# Side-chain replacements in a nanobody designed against a DUF4143 domain-containing protein

The target was a DUF4143 domain-containing protein from Mycobacteriaceae.

Target sequence: MSAPASAITPGASAAAAVADHLGRFTYRWTNESELQQAIWSVLQSRFVAERERALSRRDRPDFIVDVDGVSVALEVKVAGARNAVLRQLGRYAEHDIVDAIVLASSRRVLAGGIPAAIHGKPVLAIYLGGLL

Starting nanobody, numbered sequentially along the chain: QVQLVESGGGLVQAGGSLRLSCAASGSISRIIIMGWYRQAPGKERELVAAINTPGAIAYADSVKGRFTISRDNAKNTVYLQMNSLKPEDTAVYYCNFKQYLGSRTSSEYIDYWGKGTPVTVSS

Predicted structure:
Amino acid sequence: MSAPASAITPGASAAAAVADHLGRFTYRWTNESELQQAIWSVLQSRFVAERERALSRRDRPDFIVDVDGVSVALEVKVAGARNAVLRQLGRYAEHDIVDAIVLASSRRVLAGGIPAAIHGKPVLAIYLGGLL
Amino acid sequence: QVQLVESGGGLVQAGGSLRLSCAASGSISRIIIMGWYRQAPGKERELVAAINTPGAIAYADSVKGRFTISRDNAKNTVYLQMNSLKPEDTAVYYCNFKQYLGSRTSSEYIDYWGKGTPVTVSS
């Protein structure tokens, strides 16, 4: 007896496309703002991306990335506690405009501990080793 | 009207080097990203390297360690030093400048593209 295969949703596909594209590049930066700027250059080579779009007074993802009409919230982290990051991503997931979430982190421990879904929305975390 | 002019392409043996240059032919301000793209026959144009205003850089992993992007802001010129060239680097290379025209109330960008400079790496 086989378990049913997991369905690929548009959100999961869009998150994978964003994460895969980001992962094909190596970044040089000295602080989080510089990493965000380098990521923005990479995103714009493939996607329409908006920086720091406010979803509410409290919730402002680093990027909203459009992947063929599917909206991915992308957050960049170079520091911070996993639980604080998870709460932040959870708030993003509550917005109807957010279809999926990508976390890009320069910290392997942070990138490795993120669940695959939050509030039913796909989440992908990737490690971006930023040193040349 | 502004035109980007690439130079430095050509035919080179595998393992060789080329240096690409791209300069704007007119006065242009507020350039926030300068980049190099390439397109091989039958493939989509792809980003090779980009450098932005604070100086952060991204390199495609396929060229990391072999290519170096740099710029001269006073001359609105971007460079790509290509070392250890491989046959798979064969493509037309395009420079791209992204100008920010937005304001506090809107974000507007204009892309400028060069005509491209062919690079052929023979084995």

All structures and binding changes were computed predictions, not measurements.

## Asn52→Leu + Gly55→Trp + Ala58→Thr

This CDR2 mutant was predicted to bind far worse than the starting design. Leu52 lay against target Ser41 and Val42 but could not keep asparagine's hydrogen bond to the target Gln37 backbone. Trp55 bonded to the backbone of target Arg28, and Thr58 left target Tyr27 for Arg24 and Phe25. The nanobody shifted and lost packing on target Gln37, Gln44 and Ser45, which may have outweighed these gains.

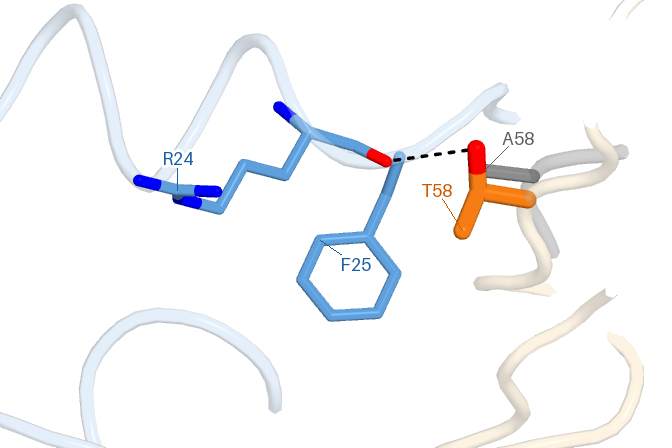
Ala58→Thr near target Arg24 and Phe25, with the old binder overlaid on the new pose (old side chain gray, new orange, target blue). Dashes in these pictures mark polar contacts in a single prediction; the discussion ignores those that don't recur across predictions.

## Ile33→Val + Pro54→Glu + Ile57→Val

For this mutant, the modelled interface was weaker. Val57 kept isoleucine's contacts with target Arg28, but the shorter Val33 only grazed target Ser41. Glu54 exchanged packing on target Gln37 for a probably repulsive position near target Glu34.

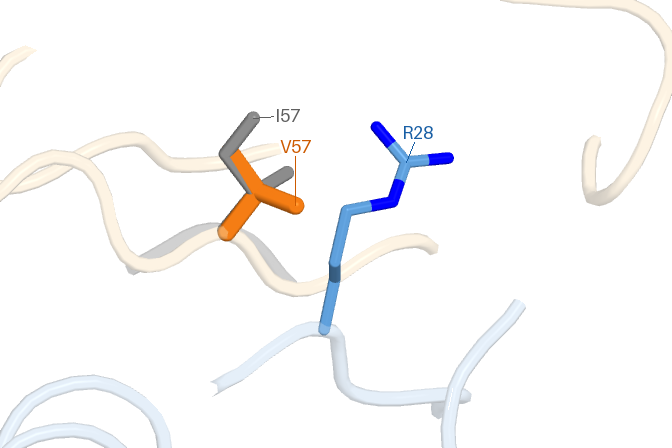
Ile57→Val beside target Arg28.

## Ala50→Tyr + Ile57→Tyr + Tyr109→Leu

The expected effect was much weaker binding. No reliable pose emerged to explain it. Binder Ala50 had sat close to target Ser41, where a ring may not fit, while Ile57 and Tyr109 had rested on target Arg28 and Trp40, respectively.

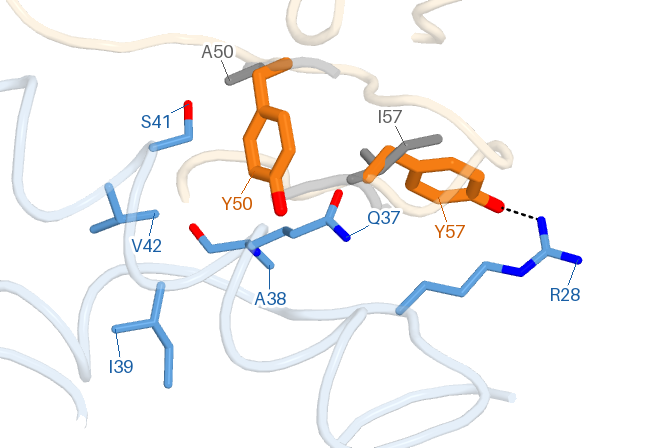
Ile57→Tyr and Ala50→Tyr with target Arg28, Ser41 and Val42.

## Ile33→Trp + Pro54→Ile + Ala56→Phe

This mutant was predicted to bind far worse and could not be placed with confidence. The original residues had lain along a target helix at Glu34, Gln37, Ala38 and Ser41, so the combined bulk may have prevented a close approach.

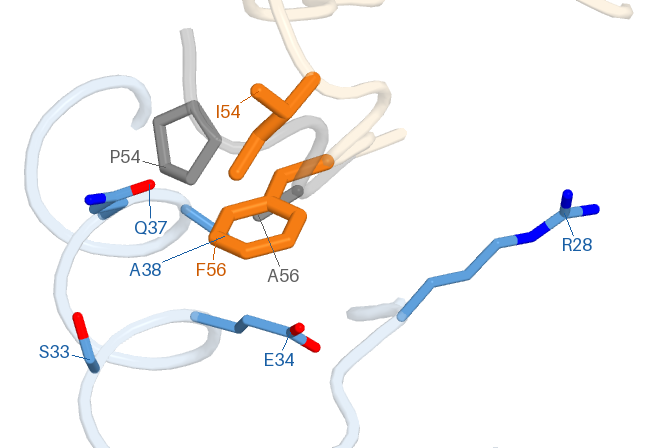
Ala56→Phe and Pro54→Ile near target Glu34, Gln37 and Ala38.

## Ala56→Arg + Ile57→His + Lys98→Tyr

The computed interface was far poorer, and its geometry uncertain. Arg56 could in principle have paired with target Glu34, but may have been too long for the site alanine had occupied. Its effect could not be separated from the others.

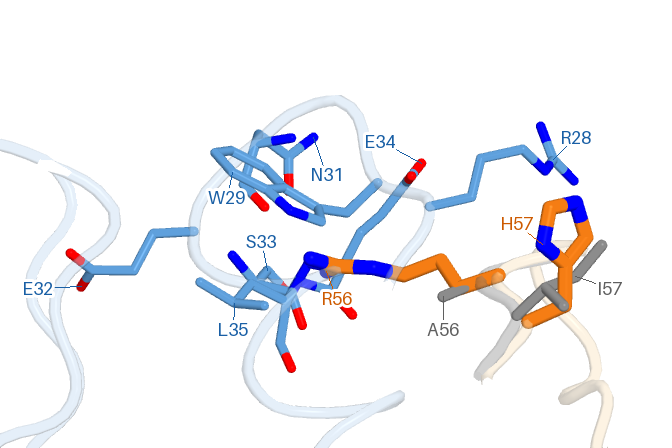
Ala56→Arg and Ile57→His overlaid on the earlier pose, near target Arg28 and Glu34.

## Pro54→Ala + Ala58→Tyr + Tyr109→Asn

Binding was expected to weaken greatly. The replaced residues had contacted target Gln37, Tyr27 and Trp40, respectively. Without a dependable model of the mutant complex, crowding by binder Tyr58 remained only a possibility.

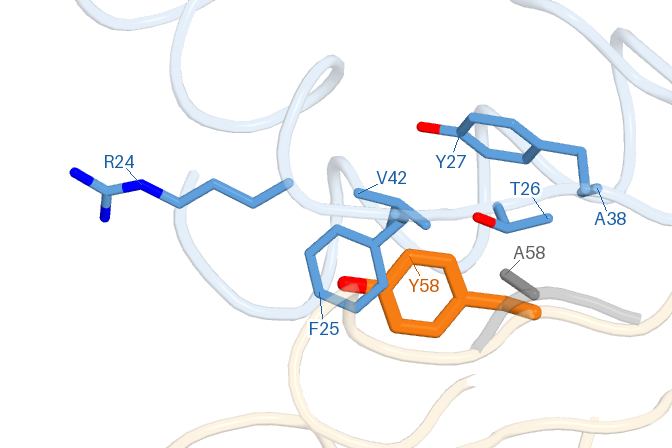
Ala58→Tyr overlaid on the earlier pose, near target Phe25, Tyr27 and Val42.

## Ile33→Tyr + Ala58→Leu + Lys98→Trp

This mutant was predicted to bind far worse, with no trustworthy pose. Each replacement enlarged a side chain already touching the target, at Ser41, Tyr27 and Gln44, which suggested overpacking.

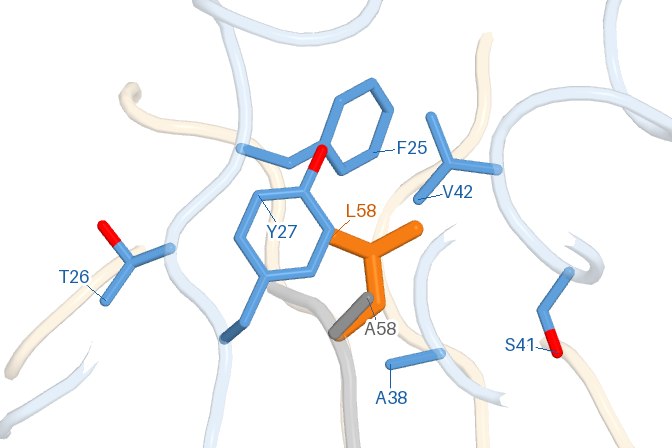
Ala58→Leu overlaid on the earlier pose, near target Tyr27, Ala38 and Val42.

## Ile32→Val + Ala50→Asn + Lys98→Arg

The modelled interface was much weaker. Val32 lost isoleucine's contact with target Trp40, and Arg98 only brushed target Gln44, where lysine had packed. Asn50 placed an amide near target Ser41 and Val42 without gaining a hydrogen bond to them.

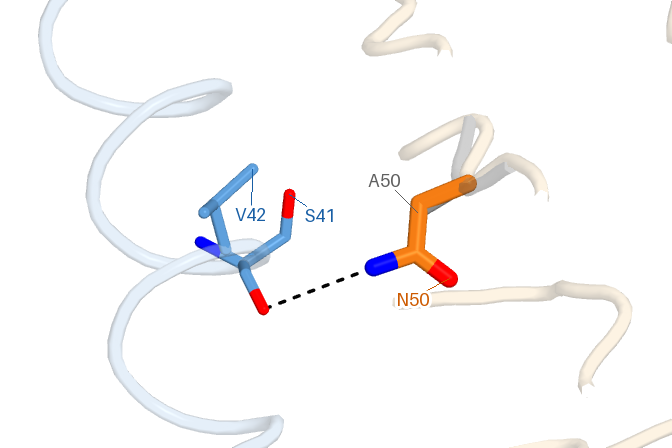
Ala50→Asn beside target Ser41 and Val42.

## Ala56→Gly + Ala58→Asn + Tyr109→His

The predicted effect was a large loss of binding. Asn58 gained a hydrogen bond to the target Ala38 backbone, and His109 to target Gln44. These apparently did not repay the packing lost by Gly56 on target Glu34 and Ala38, and by His109 on target Trp40.

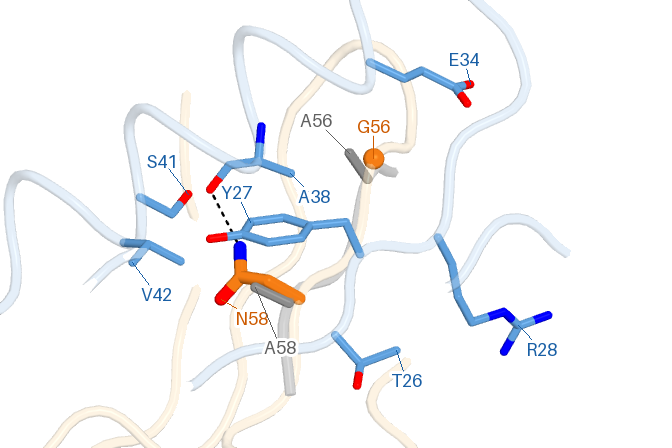
Ala58→Asn and Ala56→Gly near target Tyr27, Glu34 and Ala38.

## Asn52→Gln + Tyr59→Trp + Lys98→Pro

This mutant was predicted to bind better and became the running best, with all three replacements carried forward. The longer Gln52 kept the hydrogen bond to the target Gln37 backbone and added packing on that residue. Trp59 preserved backbone pairing with target Thr26 while its larger ring reached target Arg28. These additions plausibly outweighed the packing lost by binder Pro98, Pro54 and Tyr109 on target Gln44, Gln37 and Trp40, respectively.

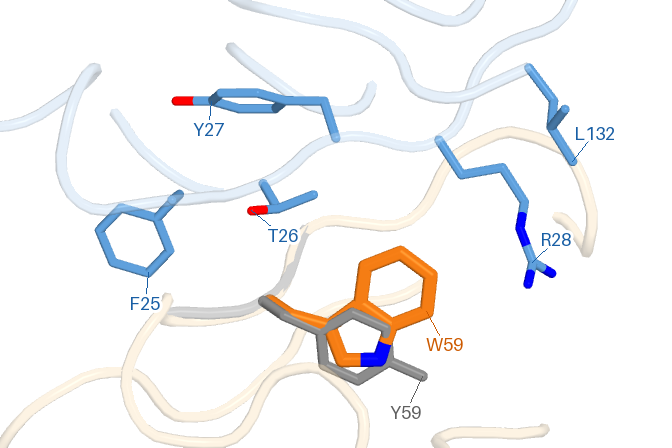
Tyr59→Trp near target Thr26 and Arg28.

## Ile57→His + Ala58→Ser + Tyr100→Asn

The computed interface was far weaker than that of the running best, in which binder Tyr100 had packed and hydrogen-bonded against target Trp40 and Gln44. Asn100 made no lasting contact, His57 lost backbone pairing with target Arg28, and Ser58 scarcely met target Tyr27. The nanobody also moved, loosening its contacts with the target helix.

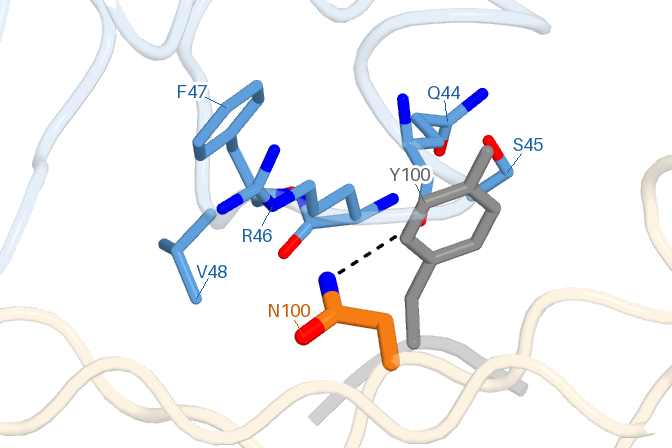
Tyr100→Asn near target Gln44 and Ser45, with the old binder overlaid on the new pose.

## Gln52→Asn + Trp59→Tyr + Arg104→Ala

Binding was expected to fall sharply. Ala104 removed a salt bridge to target Glu52, and Tyr59 no longer lay against target Arg28. Asn52 still engaged target Gln37 and added a hydrogen bond to Ser41, so it seemed a less likely cause.

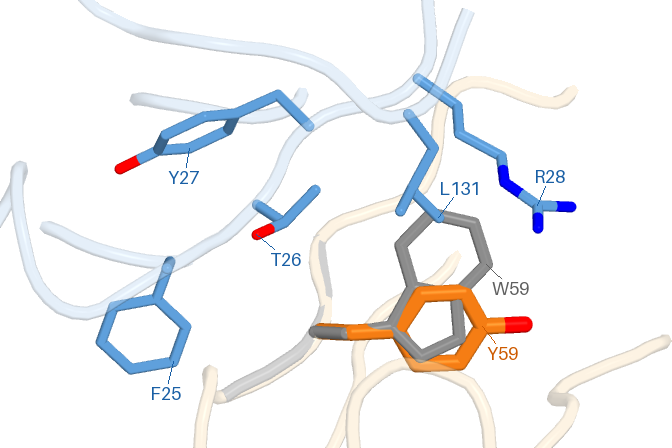
Trp59→Tyr near target Thr26 and Arg28.

## Gln52→Thr + Arg104→Trp + Thr105→Ile

This mutant was predicted to bind far worse. Thr52, probably too short, lost the hydrogen bond to target Gln37. In a shifted pose, Trp104 met target Gln37 and Arg51, and Ile105 met target Glu52, but neither could replace the salt bridge to that glutamate.

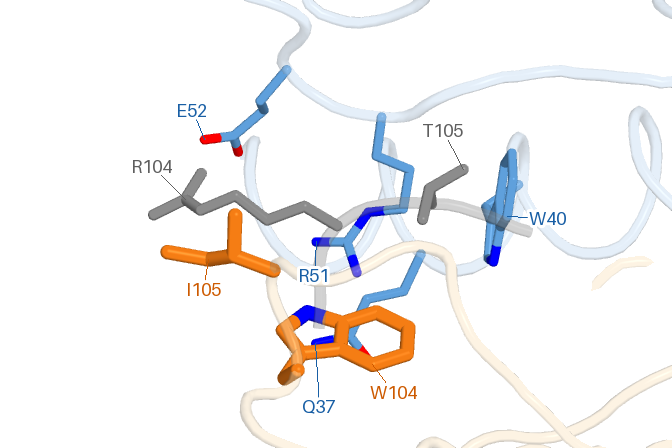
Arg104→Trp and Thr105→Ile near target Gln37, Arg51 and Glu52, with the old binder overlaid on the new pose.

## Ile57→Gln + Trp59→Ser + Ser106→Val

The modelled interface bound about as well, and the running best was retained. Gln57 and Ser59 kept backbone pairing with target Arg28 and Thr26, although tryptophan's packing was lost. Val106 traded hydrogen bonds to target Ala49 for contact with Glu50. Pairing along the target strand therefore appeared more important than the particular side chains.

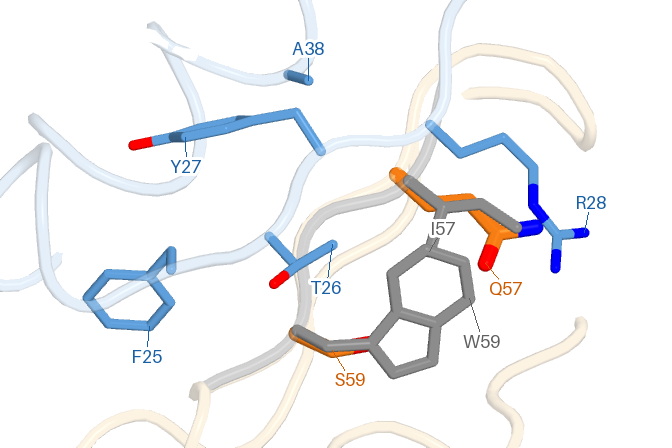
Ile57→Gln and Trp59→Ser along target Thr26, Tyr27 and Arg28.

## Trp59→Tyr + Arg104→Ser + Thr105→Gly

The expected effect was weaker binding. Ser104 gave up the salt bridge to target Glu52, while Tyr59 and Gly105 lost packing on target Arg28 and Glu50. No substantial new contact compensated.

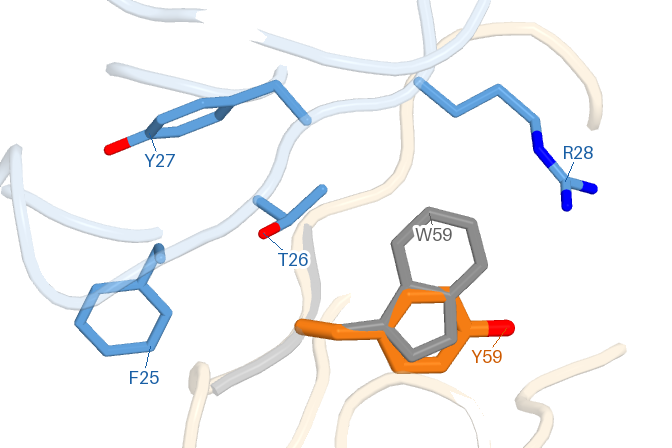
Trp59→Tyr beside target Phe25 through Arg28.

## Pro54→Lys + Trp59→Tyr + Tyr100→Phe

This mutant was predicted to bind worse. Lys54 lost proline's backbone hydrogen bond to target Arg28 and formed no salt bridge with nearby target Glu34. Phe100, lacking the hydroxyl, still lay against target Trp40 and Gln44 but no longer hydrogen-bonded to them. Tyr59 again lost packing on target Arg28.

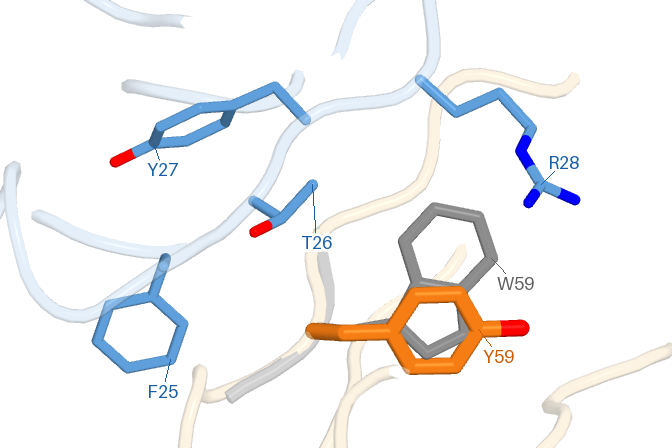
Trp59→Tyr with target Thr26, Tyr27 and Arg28.

## Thr53→Val + Ala58→Lys + Tyr109→Ala

The computed interface was far worse, and no convincing pose was found. Binder Thr53 and Tyr109 had made little or no contact in the running best. The long, charged Lys58 beside target Tyr27 was thus the most plausible cause, though it was not tested alone.

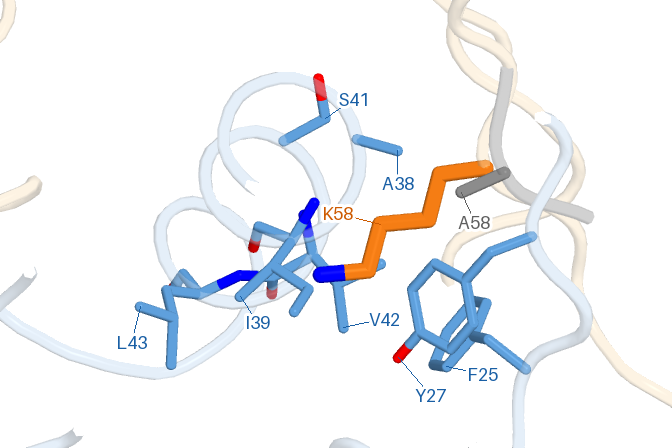
Ala58→Lys overlaid on the earlier pose, near target Phe25, Tyr27 and Val42.

## Ala56→Val + Pro98→Lys + Gly102→Arg

Binding was predicted to strengthen, and this mutant became the running best. Val56 kept alanine's contacts with target Glu34 and Gln37 and also reached Ala38, consistent with a modest enlargement filling space against the helix. The restored Lys98 again rested on target Gln44. Arg102 made no persistent contact, leaving any contribution unexplained.

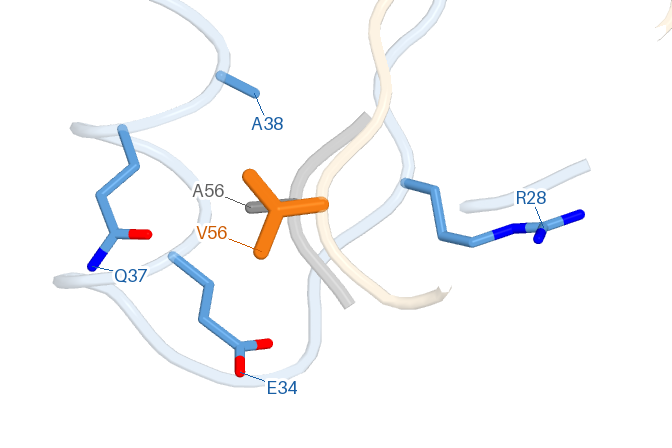
Ala56→Val near target Glu34, Gln37 and Ala38.

## Combined replacements: Asn52→Gln + Ala56→Val + Tyr59→Trp + Gly102→Arg

The overall best design was predicted to bind far better than the starting nanobody, through a confidently modelled interface.

Final sequence: QVQLVESGGGLVQAGGSLRLSCAASGSISRIIIMGWYRQAPGKERELVAAIQTPGVIAWADSVKGRFTISRDNAKNTVYLQMNSLKPEDTAVYYCNFKQYLRSRTSSEYIDYWGKGTPVTVSS

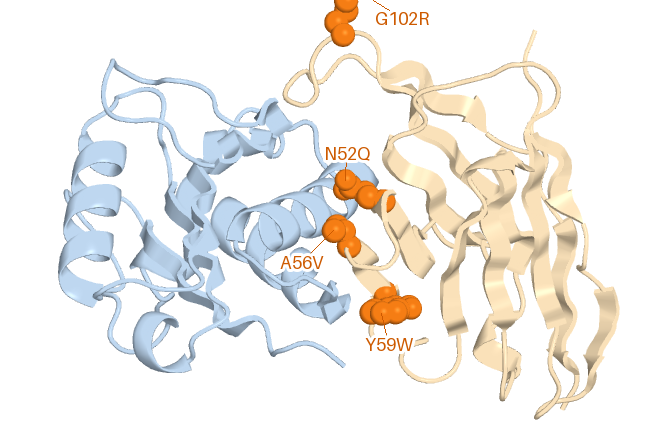
The final complex, with the target pale blue, the binder pale orange and side chains differing from the start as orange spheres.

The predictions favored a binder that paired with the target strand while fitting closely against the neighboring helix. Binder Ile57, Trp59 and Asp61 formed backbone hydrogen bonds with target Arg28, Thr26 and Arg24. Glutamine at 57 and serine at 59 were tolerated in a mutant that preserved this pairing. Binder Ile33, Tyr37, Leu47 and Lys98 covered the target helix from Ser41 to Ser45.

The preferred binder side chains were an amide at 52, able to reach the target Gln37 backbone, a compact hydrophobic group at 56, and alanine at 58 against target Tyr27. Every mutant that altered binder Ala58 fared far worse, although replacements always came in combination and individual roles remained inferences.

The predictions disfavored bulky residues at binder positions 33, 50 and 56, a negative charge near target Glu34, and exchanging close packing for polar contacts. Mutants replacing binder Tyr100 or Arg104 also fared worse, which favored keeping both, though neither was among the final model's main contacts.